# Substitutions in a minibinder against a PIN family toxin

The target is a putative toxin-antitoxin system toxin component of the PIN family, from Cyclobacteriaceae.

Target sequence: MKVILDTNILVSALISKGYPSIILERVIESENMEICLSNLVFEEYKAVLARPKFSRFPAFSENVTMVLHFLKNHALNFEPIEKVELLQDKSDNKFLELCLESKADYLITGNSQDFKFPSFRNTKILPPKEFVELILKSKY

Starting binder sequence: MLEEEDITAMQRLVAGAPEEVKEDLQAAVDRQAEFARAGGPHLPEADELGNRLITLGLKAALNPGFTPEEQRREVREILAEYEELKRSQ

Predicted complex (target, then binder):
């Protein structure tokens, strides 16, 4: 199973216990669940996770270092060729470009309404709660 | 491959670990640091053990149900593999 995480899912997983942290732990534990990345998405992760407002959370910088190391060594890396300009927010279009290139099964976002579609090509776009309910019912 | 940043983060994880895990975790982190700072070629087996330490640290951070007993068991397995790798060199 190939998944793409919206940046805010990764942030939420590291600052609190909830559906995003369950997803990230399952990605780390499961050999059958793989995060897809592009250079643009990974650079967004680094930029957002470096914001000073998050440093107040316990062990945040250490956890960021470790999750970035995990992603470098375990994520599937893609170089999207086709431009996607479906969304007004250009930063969100990079996630659709990654969907297209990776053929990911899921894009997980807390703001699925901004993507305007329940799916894009072969990718289902859903909030973290729905994804957790899906993987708890399955063998992932 | 672990960078110095990664090893520094792992050192800080030891301080926050459950008391019954700290000694074995510190020993494992020390072994990773020895392999990472050696002047020779990188060993894929040491990199894999370092990745397992990172994964363990993330799991402990993300899952309140990852008990100190389970953590200790996994750390001891990792440490034993470090000792075997060192002996084989």
């Amino acid at each position: 199973m190939k998944v793409i995480l919206d940046t805010n899912i990764l942030v939420s997983a590291l600052i609190s216990k909830g559906y995003p942290s369950i997803i990230l732990e399952r990605v780390i534990e499961s050999e059958n669940m793989e995060i897809c990345l592009s250079n643009l998405v990974f650079e967004e992760y680094k930029a957002v996770l470096a914001r000073p407002k998050f440093s107040r959370f316990p062990a945040f910088s250490e956890n960021v270092t470790m999750v970035l190391h995990f992603l470098k060594n375990h994520a599937l890396n893609f170089e999207p060729i086709e431009k996607v300009e479906l969304l007004q927010d250009k930063s969100d279009n990079k996630f659709l470009e990654l969907c297209l290139e990776s053929k990911a099964d899921y894009l997980i976002t807390g703001n699925s309404q901004d993507f305007k579609f329940p799916s894009f090509r072969n990718t289902k776009i859903l909030p973290p709660k729905e994804f957790v309910e899906l993987i708890l019912k399955s063998k992932y | 491959m672990l960078e110095e940043e990664d090893i520094t983060a792992m050192q800080r994880l030891v301080a926050g670990a459950p008391e019954e895990v700290k000694e074995d975790l510190q020993a494992a982190v020390d072994r990773q640091a020895e392999f990472a700072r050696a002047g020779g070629p990188h060993l894929p087996e040491a990199d894999e053990l370092g990745n397992r330490l990172i994964t363990l640290g993330l799991k402990a951070a993300l899952n309140p149900g990852f008990t100190p007993e389970e953590q200790r068991r996994e750390v001891r397995e990792i440490l034993a593999e470090y000792e075997e790798l060192k002996r084989s060199q």

All structures and binding outcomes here are computed rather than measured.

## Trial 1

Problem. Binder Leu13, in helix 1, rests against target Met66. Is it true, as my colleague thinks, that Leu13Gly is predicted to bind more poorly than the starting design, our first reference?

Solution. Yes, predicted binding is far weaker, and the reference stays. Gly13 hardly reaches Met66, and binder Arg12 loses its salt bridge to target Glu62. Removing the side chain probably costs both packing and helix stability.

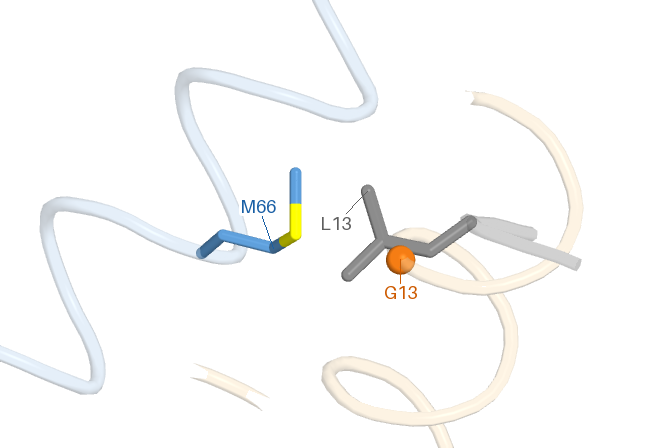
Leu13Gly near target Met66, with the old binder overlaid on the new pose, the old residue gray, the new orange and the target's blue. The close-ups each come from a single predicted structure, whose polar contacts are dashed; the discussion ignores those that don't recur across predictions.

## Trial 2

Problem. Binder Thr55, in helix 3, touches target Ile28. How does Thr55Lys compare with the reference in predicted affinity?

Solution. It is predicted to outperform the reference by a wide margin, and replaces it. Lys55 keeps Ile28 and also reaches target Phe70 and His74. Lysine's long hydrocarbon stem probably covers ring surfaces that threonine is too short to reach.

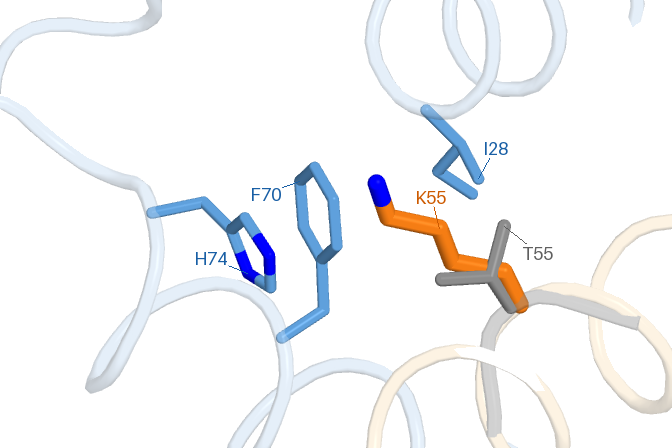
Thr55Lys with target Ile28, Phe70 and His74.

## Trial 3

Problem. Binder Glu3, in the N-terminal loop, only grazes target Lys72. Predict the effect of Glu3Trp on complex formation.

Solution. Complex formation is predicted to be essentially unaffected, and the substitution is not kept. Trp3 lies against target His69, while binder Leu2 loses its contact there. One nonpolar contact seems to replace another.

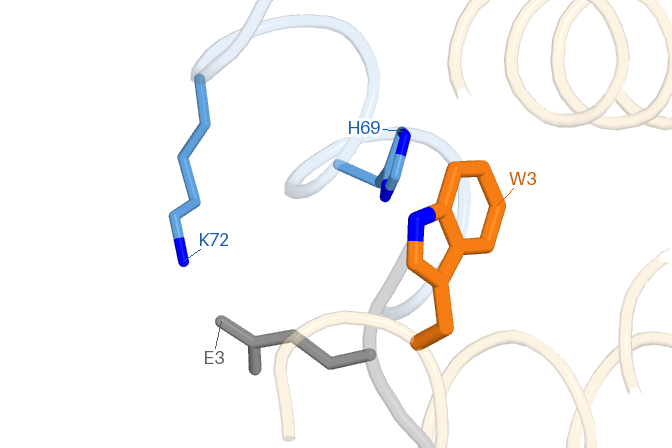
Glu3Trp with target His69 and Lys72.

## Trial 4

Problem. Binder Leu58, in helix 3, sits against target Ile28, Met66 and Val67. My colleague expects Leu58Ile to bind more poorly than the reference. Do you agree?

Solution. Yes, predicted binding is weaker, so leucine stays. Ile58 meets the same residues, but binder Lys55 loses touch with target His74. Isoleucine branches closer to the backbone, which may fit this hydrophobic patch less well.

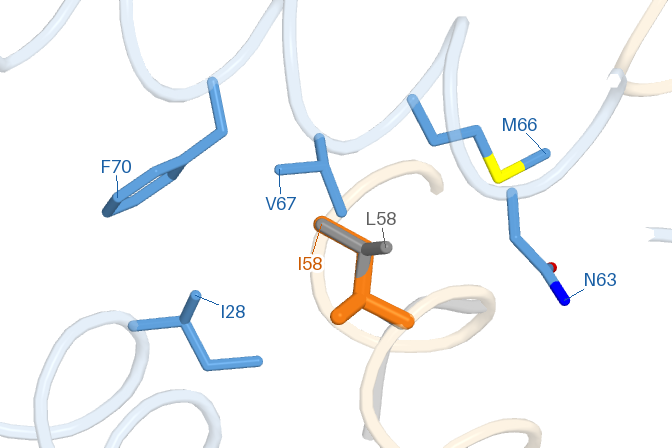
Leu58Ile with target Ile28, Met66 and Val67.

## Trial 5

Problem. Binder Glu5, in helix 1, just brushes target Thr65. I would like to know how Glu5Gln compares with the reference in computed affinity.

Solution. The predictions match closely, and the reference stands. Gln5 has the same marginal contact with Thr65, suggesting that the charge at this peripheral position matters little.

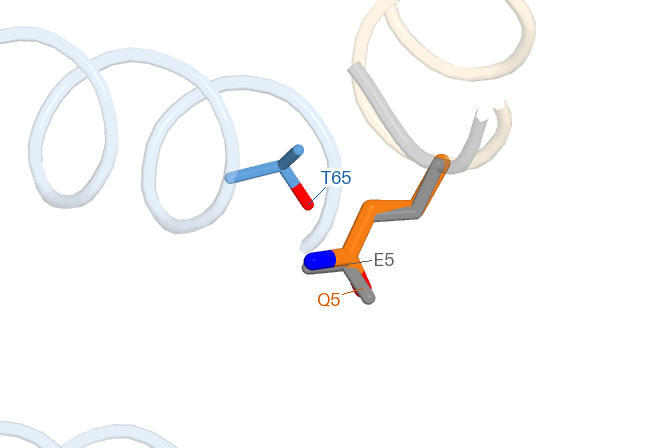
Glu5Gln beside target Thr65.

## Trial 6

Problem. Leu58Val shortens the binder's helix 3 side chain that meets target Ile28, Met66 and Val67. Predict the effect on complex formation.

Solution. Complex formation is predicted to be strongly disfavoured, and Leu58 remains. Valine keeps those partners, but contacts rearrange elsewhere: binder Leu2 leaves target His69, and binder Ala9 trades target Glu62 and Thr65 for His69. Branched like isoleucine but smaller, valine probably fills the patch still less well.

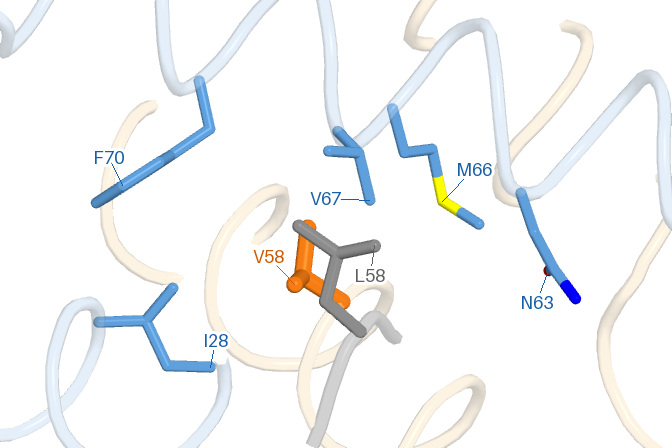
Leu58Val with target Ile28, Met66 and Val67.

## Trial 7

Problem. In the reference, binder Leu13 of helix 1 touches target Glu62 and Met66. Is my colleague right to expect poorer binding from Leu13Thr?

Solution. No, it is predicted to bind more strongly, and Thr55Lys + Leu13Thr becomes the reference. Thr13 retains Met66 but not Glu62, so the contacts alone do not explain the gain. Given the glycine result, this position may need a side chain that reaches Met66, with a small polar one better suited beside the acidic Glu62.

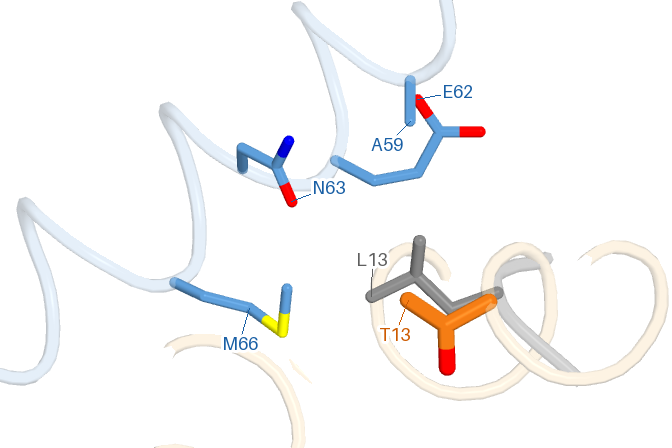
Leu13Thr with target Glu62, Asn63 and Met66.

## Trial 8

Problem. Binder Lys59, in helix 3, forms a salt bridge with target Glu29. How does the modelled affinity of Lys59Arg compare with that of the reference?

Solution. Modelled affinity is about the same, so lysine stays. Arg59 preserves the salt bridge and also touches target Glu25. Either positive side chain appears to serve this acidic spot, and the added contact brings no evident benefit.

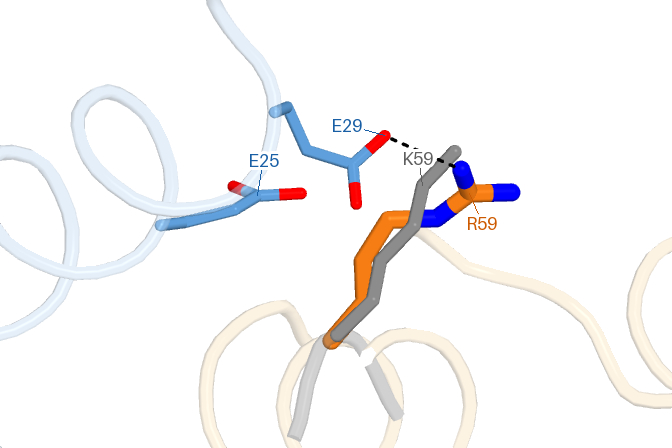
Lys59Arg with target Glu25 and Glu29.

## Trial 9

Problem. Binder Asp6, in helix 1, lies against target His69 and hydrogen-bonds to it. Predict what Asp6Leu does to complex formation.

Solution. Complex formation is predicted to be disfavoured, and Asp6 is retained. Leu6 still touches His69 but cannot form the hydrogen bond, and binder Leu2 loses its contact with that ring. The histidine probably prefers a polar or acidic partner at this position.

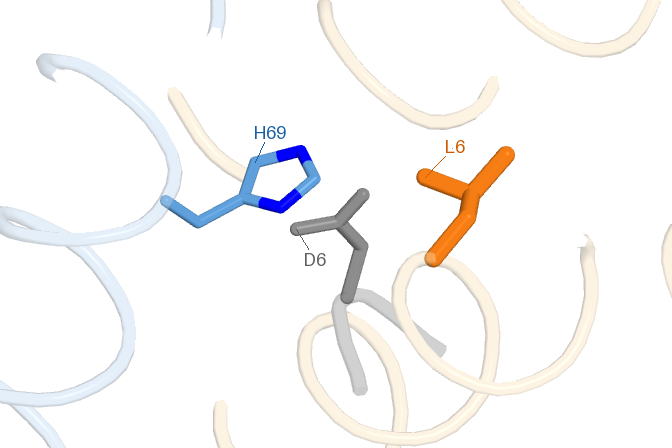
Asp6Leu beside target His69, with the old binder overlaid on the new pose.

## Trial 10

Problem. With Thr13 now in the binder, its Leu58 still meets target Ile28, Met66 and Val67. My colleague predicts that Leu58Ile binds more poorly than this reference. What is your opinion?

Solution. The prediction supports your colleague: binding is weaker, and leucine stays. Ile58 keeps the same partners, and this time nothing is lost elsewhere. That points to local side-chain shape as the likelier cause, rather than the lost contact with target His74 in trial 4.

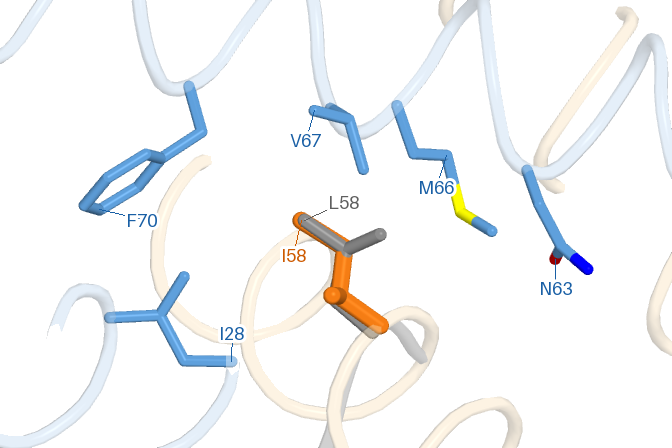
Leu58Ile among target Ile28, Met66, Val67 and Phe70.

## Trial 11

Problem. Asp6Gly removes the binder's helix 1 side chain that hydrogen-bonds to target His69. How does its predicted affinity compare with the reference's?

Solution. It is predicted to fall far short and is discarded. Gly6 scarcely contacts His69, and binder Ala9 shifts from target Glu62 and Thr65 to His69. Glycine gives up the packing that even leucine supplies and may loosen the helix, which could explain the larger penalty.

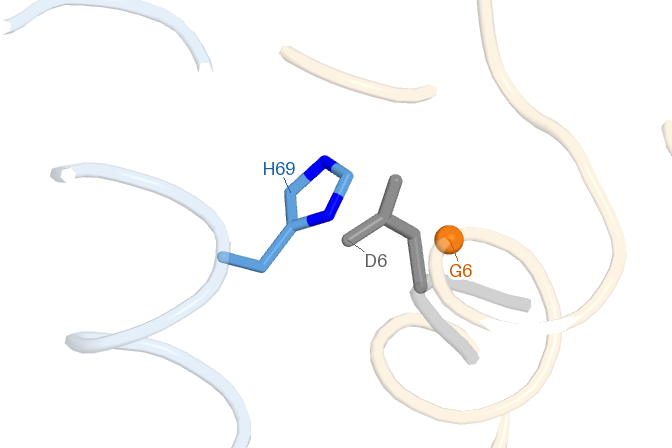
Asp6Gly near target His69, with the old binder overlaid on the new pose.

## Trial 12

Problem. Binder Ala9, in helix 1, nestles against target Glu62 and Thr65. Predict the outcome of Ala9Lys for complex formation.

Solution. Complex formation is predicted to be much less favourable, so alanine stays. Lys9 hydrogen-bonds to Thr65 but loses Glu62, and binder Asp6 loses both its packing and its hydrogen bond with target His69. The long side chain probably displaces the helix, costing more than the new bond returns.

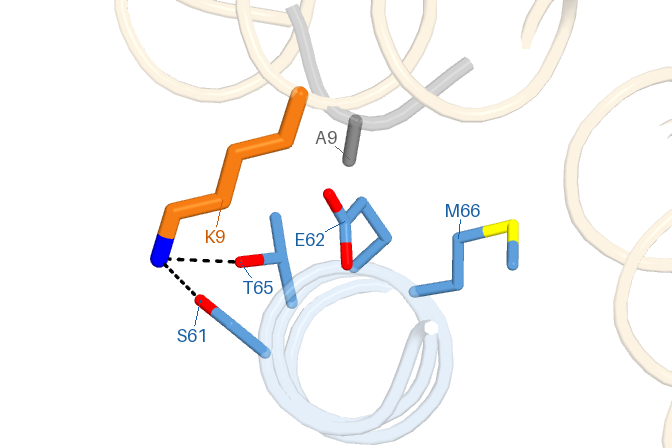
Ala9Lys with target Ser61, Glu62, Thr65 and Met66.

## Trial 13

Problem. Binder Ala15, in helix 1, has no lasting contact with the target. Is Ala15Glu predicted to bind more poorly than the reference, as my colleague thinks?

Solution. No, predicted binding is comparable, and the reference is unchanged. Glu15 also makes no consistent contact, so the extra size and charge probably lie clear of the interface.

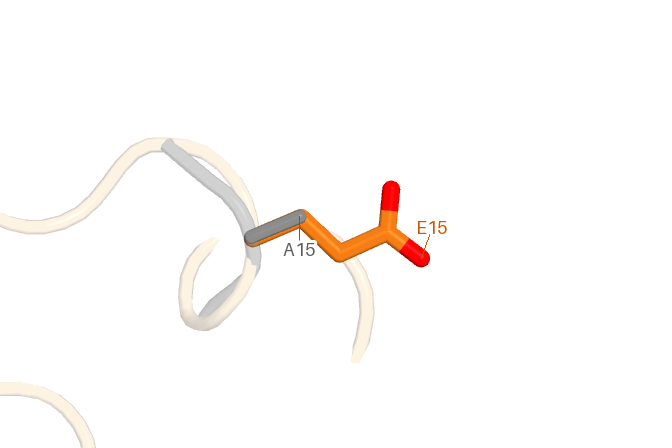
Ala15Glu, with no target residue near enough to draw.

## Trial 14

Problem. Leu58Val is now made in the Thr55Lys + Leu13Thr binder, where helix 3's Leu58 contacts target Ile28, Met66 and Val67. How does it compare with the reference in predicted affinity?

Solution. Predicted affinity falls far below the reference's, and valine is dropped. Val58 touches the same residues, while the backbone hydrogen bond from binder Ala61 to target Lys17 disappears. The losses elsewhere differ from those in trial 6, so poor filling of the patch is the likely common cause.

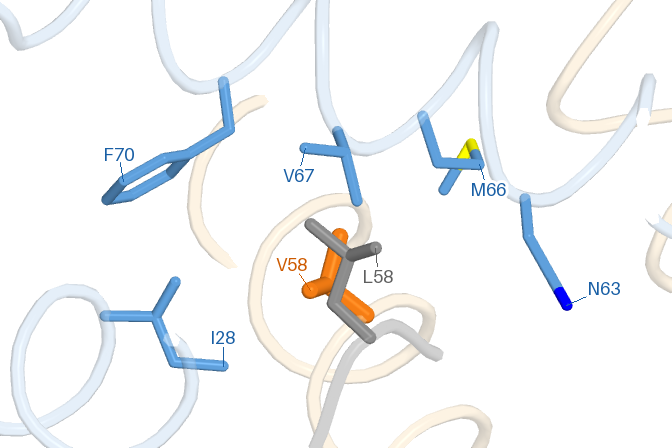
Leu58Val among target Ile28, Met66, Val67 and Phe70.

## Trial 15

Problem. Binder Leu2, in the N-terminal loop, leans on target His69. Predict how Leu2Gln affects complex formation.

Solution. Complex formation is predicted to be heavily disfavoured, and Leu2 stays. Gln2 leaves His69 and only skims target Lys72 and Asn73. Binder Asn51 loses its hydrogen bond to His69, and binder Ala9 loses target Glu62 and Thr65. New contacts, including a salt bridge from binder Glu5 to Lys72, do not compensate. Leucine's nonpolar contact may help seat this end of the binder.

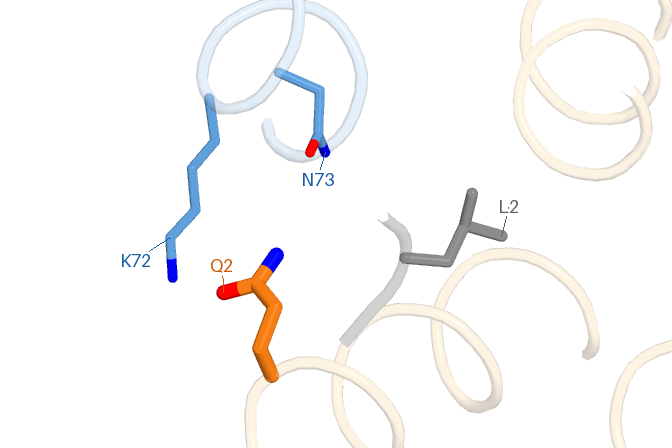
Leu2Gln near target Lys72 and Asn73, with the old binder overlaid on the new pose.

## Trial 16

Problem. Binder Asn63, in the loop after helix 3, touches target Glu25. My colleague expects Asn63Asp to bind more poorly than the reference. Is that so?

Solution. Yes, computed binding is weaker, and asparagine remains. Asp63 places a negative charge close to the negative Glu25. Since the side chain's size hardly changes, repulsion is the likely reason.

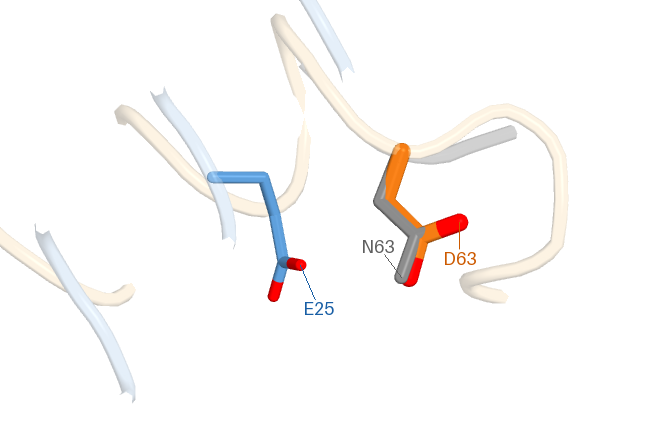
Asn63Asp beside target Glu25.

## Trial 17

Problem. Ala9His puts a ring where the binder's helix 1 meets target Glu62 and Thr65. How does its computed affinity measure up to the reference's?

Solution. Computed affinity is far lower, and Ala9 is kept. His9 holds Thr65 but not Glu62, and binder Asp6 again separates from target His69. Lysine and histidine cause the same disruption despite their different chemistry, suggesting that bulk is the problem.

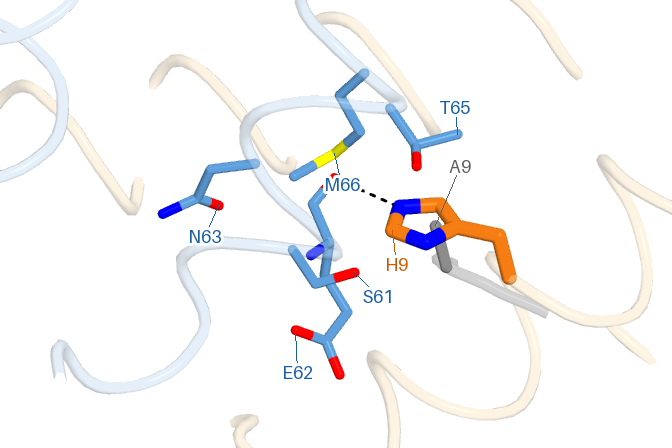
Ala9His with target Glu62, Thr65 and Met66.

## Trial 18

Problem. Asp6Glu lengthens the binder's helix 1 side chain that touches and hydrogen-bonds to target His69. Predict the effect on complex formation.

Solution. It is predicted to leave complex formation about the same, so the reference holds. Glu6 rests on His69 without the hydrogen bond, while binder Glu5 and Thr13 gain contacts with target Thr65 and Glu62, respectively. Set beside leucine and glycine, this suggests that an acidic group near His69 matters more than that particular bond, though the added contacts may also compensate.

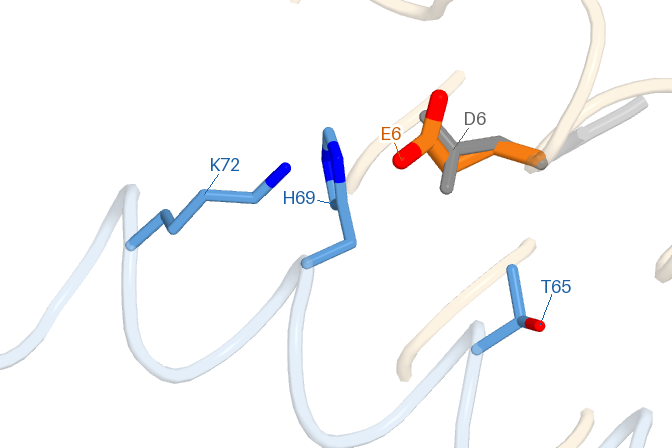
Asp6Glu with target Thr65, His69 and Lys72.

## Trial 19

Problem. Leu58Tyr places an aromatic ring on binder helix 3, where leucine meets target Ile28, Met66 and Val67. Do you share my colleague's expectation of poorer binding?

Solution. Yes, predicted binding is far weaker, and the reference stays. Tyr58 keeps Ile28 and Met66, loses Val67, and reaches target His69, Phe70 and His74, hydrogen-bonding to His69. The binder shifts on the target, and its Leu2 and Asp6 no longer lie against His69. The ring is probably too large to fit without upsetting the rest of the interface.

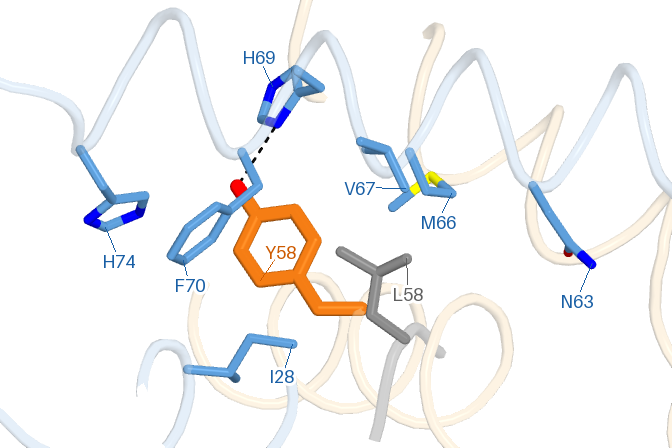
Leu58Tyr with target Ile28, Met66, His69, Phe70 and His74.

## The final design and what the predictions favour

The best design overall is Thr55Lys + Leu13Thr. It is predicted to bind far better than the start, and its interface is modelled with confidence.

Final binder sequence: MLEEEDITAMQRTVAGAPEEVKEDLQAAVDRQAEFARAGGPHLPEADELGNRLIKLGLKAALNPGFTPEEQRREVREILAEYEELKRSQ

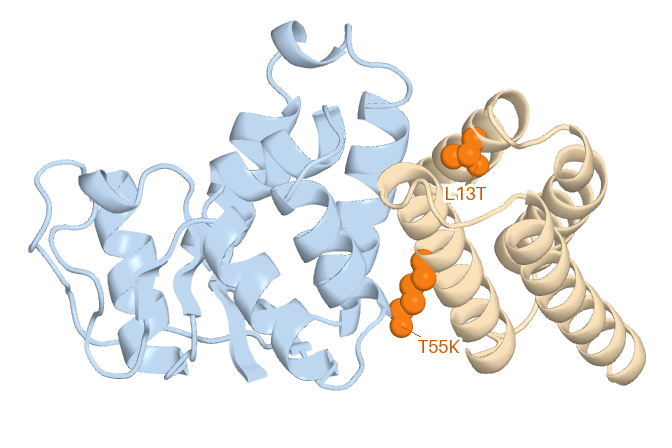
The final complex, with the target pale blue, the binder pale orange and the Thr55Lys + Leu13Thr side chains as orange spheres.

On binder helix 3, the predictions favour leucine at position 58 against target Ile28, Met66 and Val67, and a long side chain such as lysine at 55 to reach target Phe70 and His74. Lysine or arginine serves at 59, opposite target Glu29.

Around target His69, they favour nonpolar leucine at binder position 2 and an acidic residue at 6. Position 9 is best kept small, and at 13 threonine is preferred to leucine against target Met66. Binder positions 3, 5 and 15 tolerate the substitutions tried. Binder Arg12, Asn51, Ile54, Ala61, Leu62 and Pro64 also contact the target, but their preferences are untested.

The predictions argue against glycine at binder positions 6 and 13, leucine at 6, glutamine at 2, bulk at 9, beta-branched or large aromatic residues at 58, and negative charge at 63 beside target Glu25. A new contact appears to help only when the surrounding ones survive.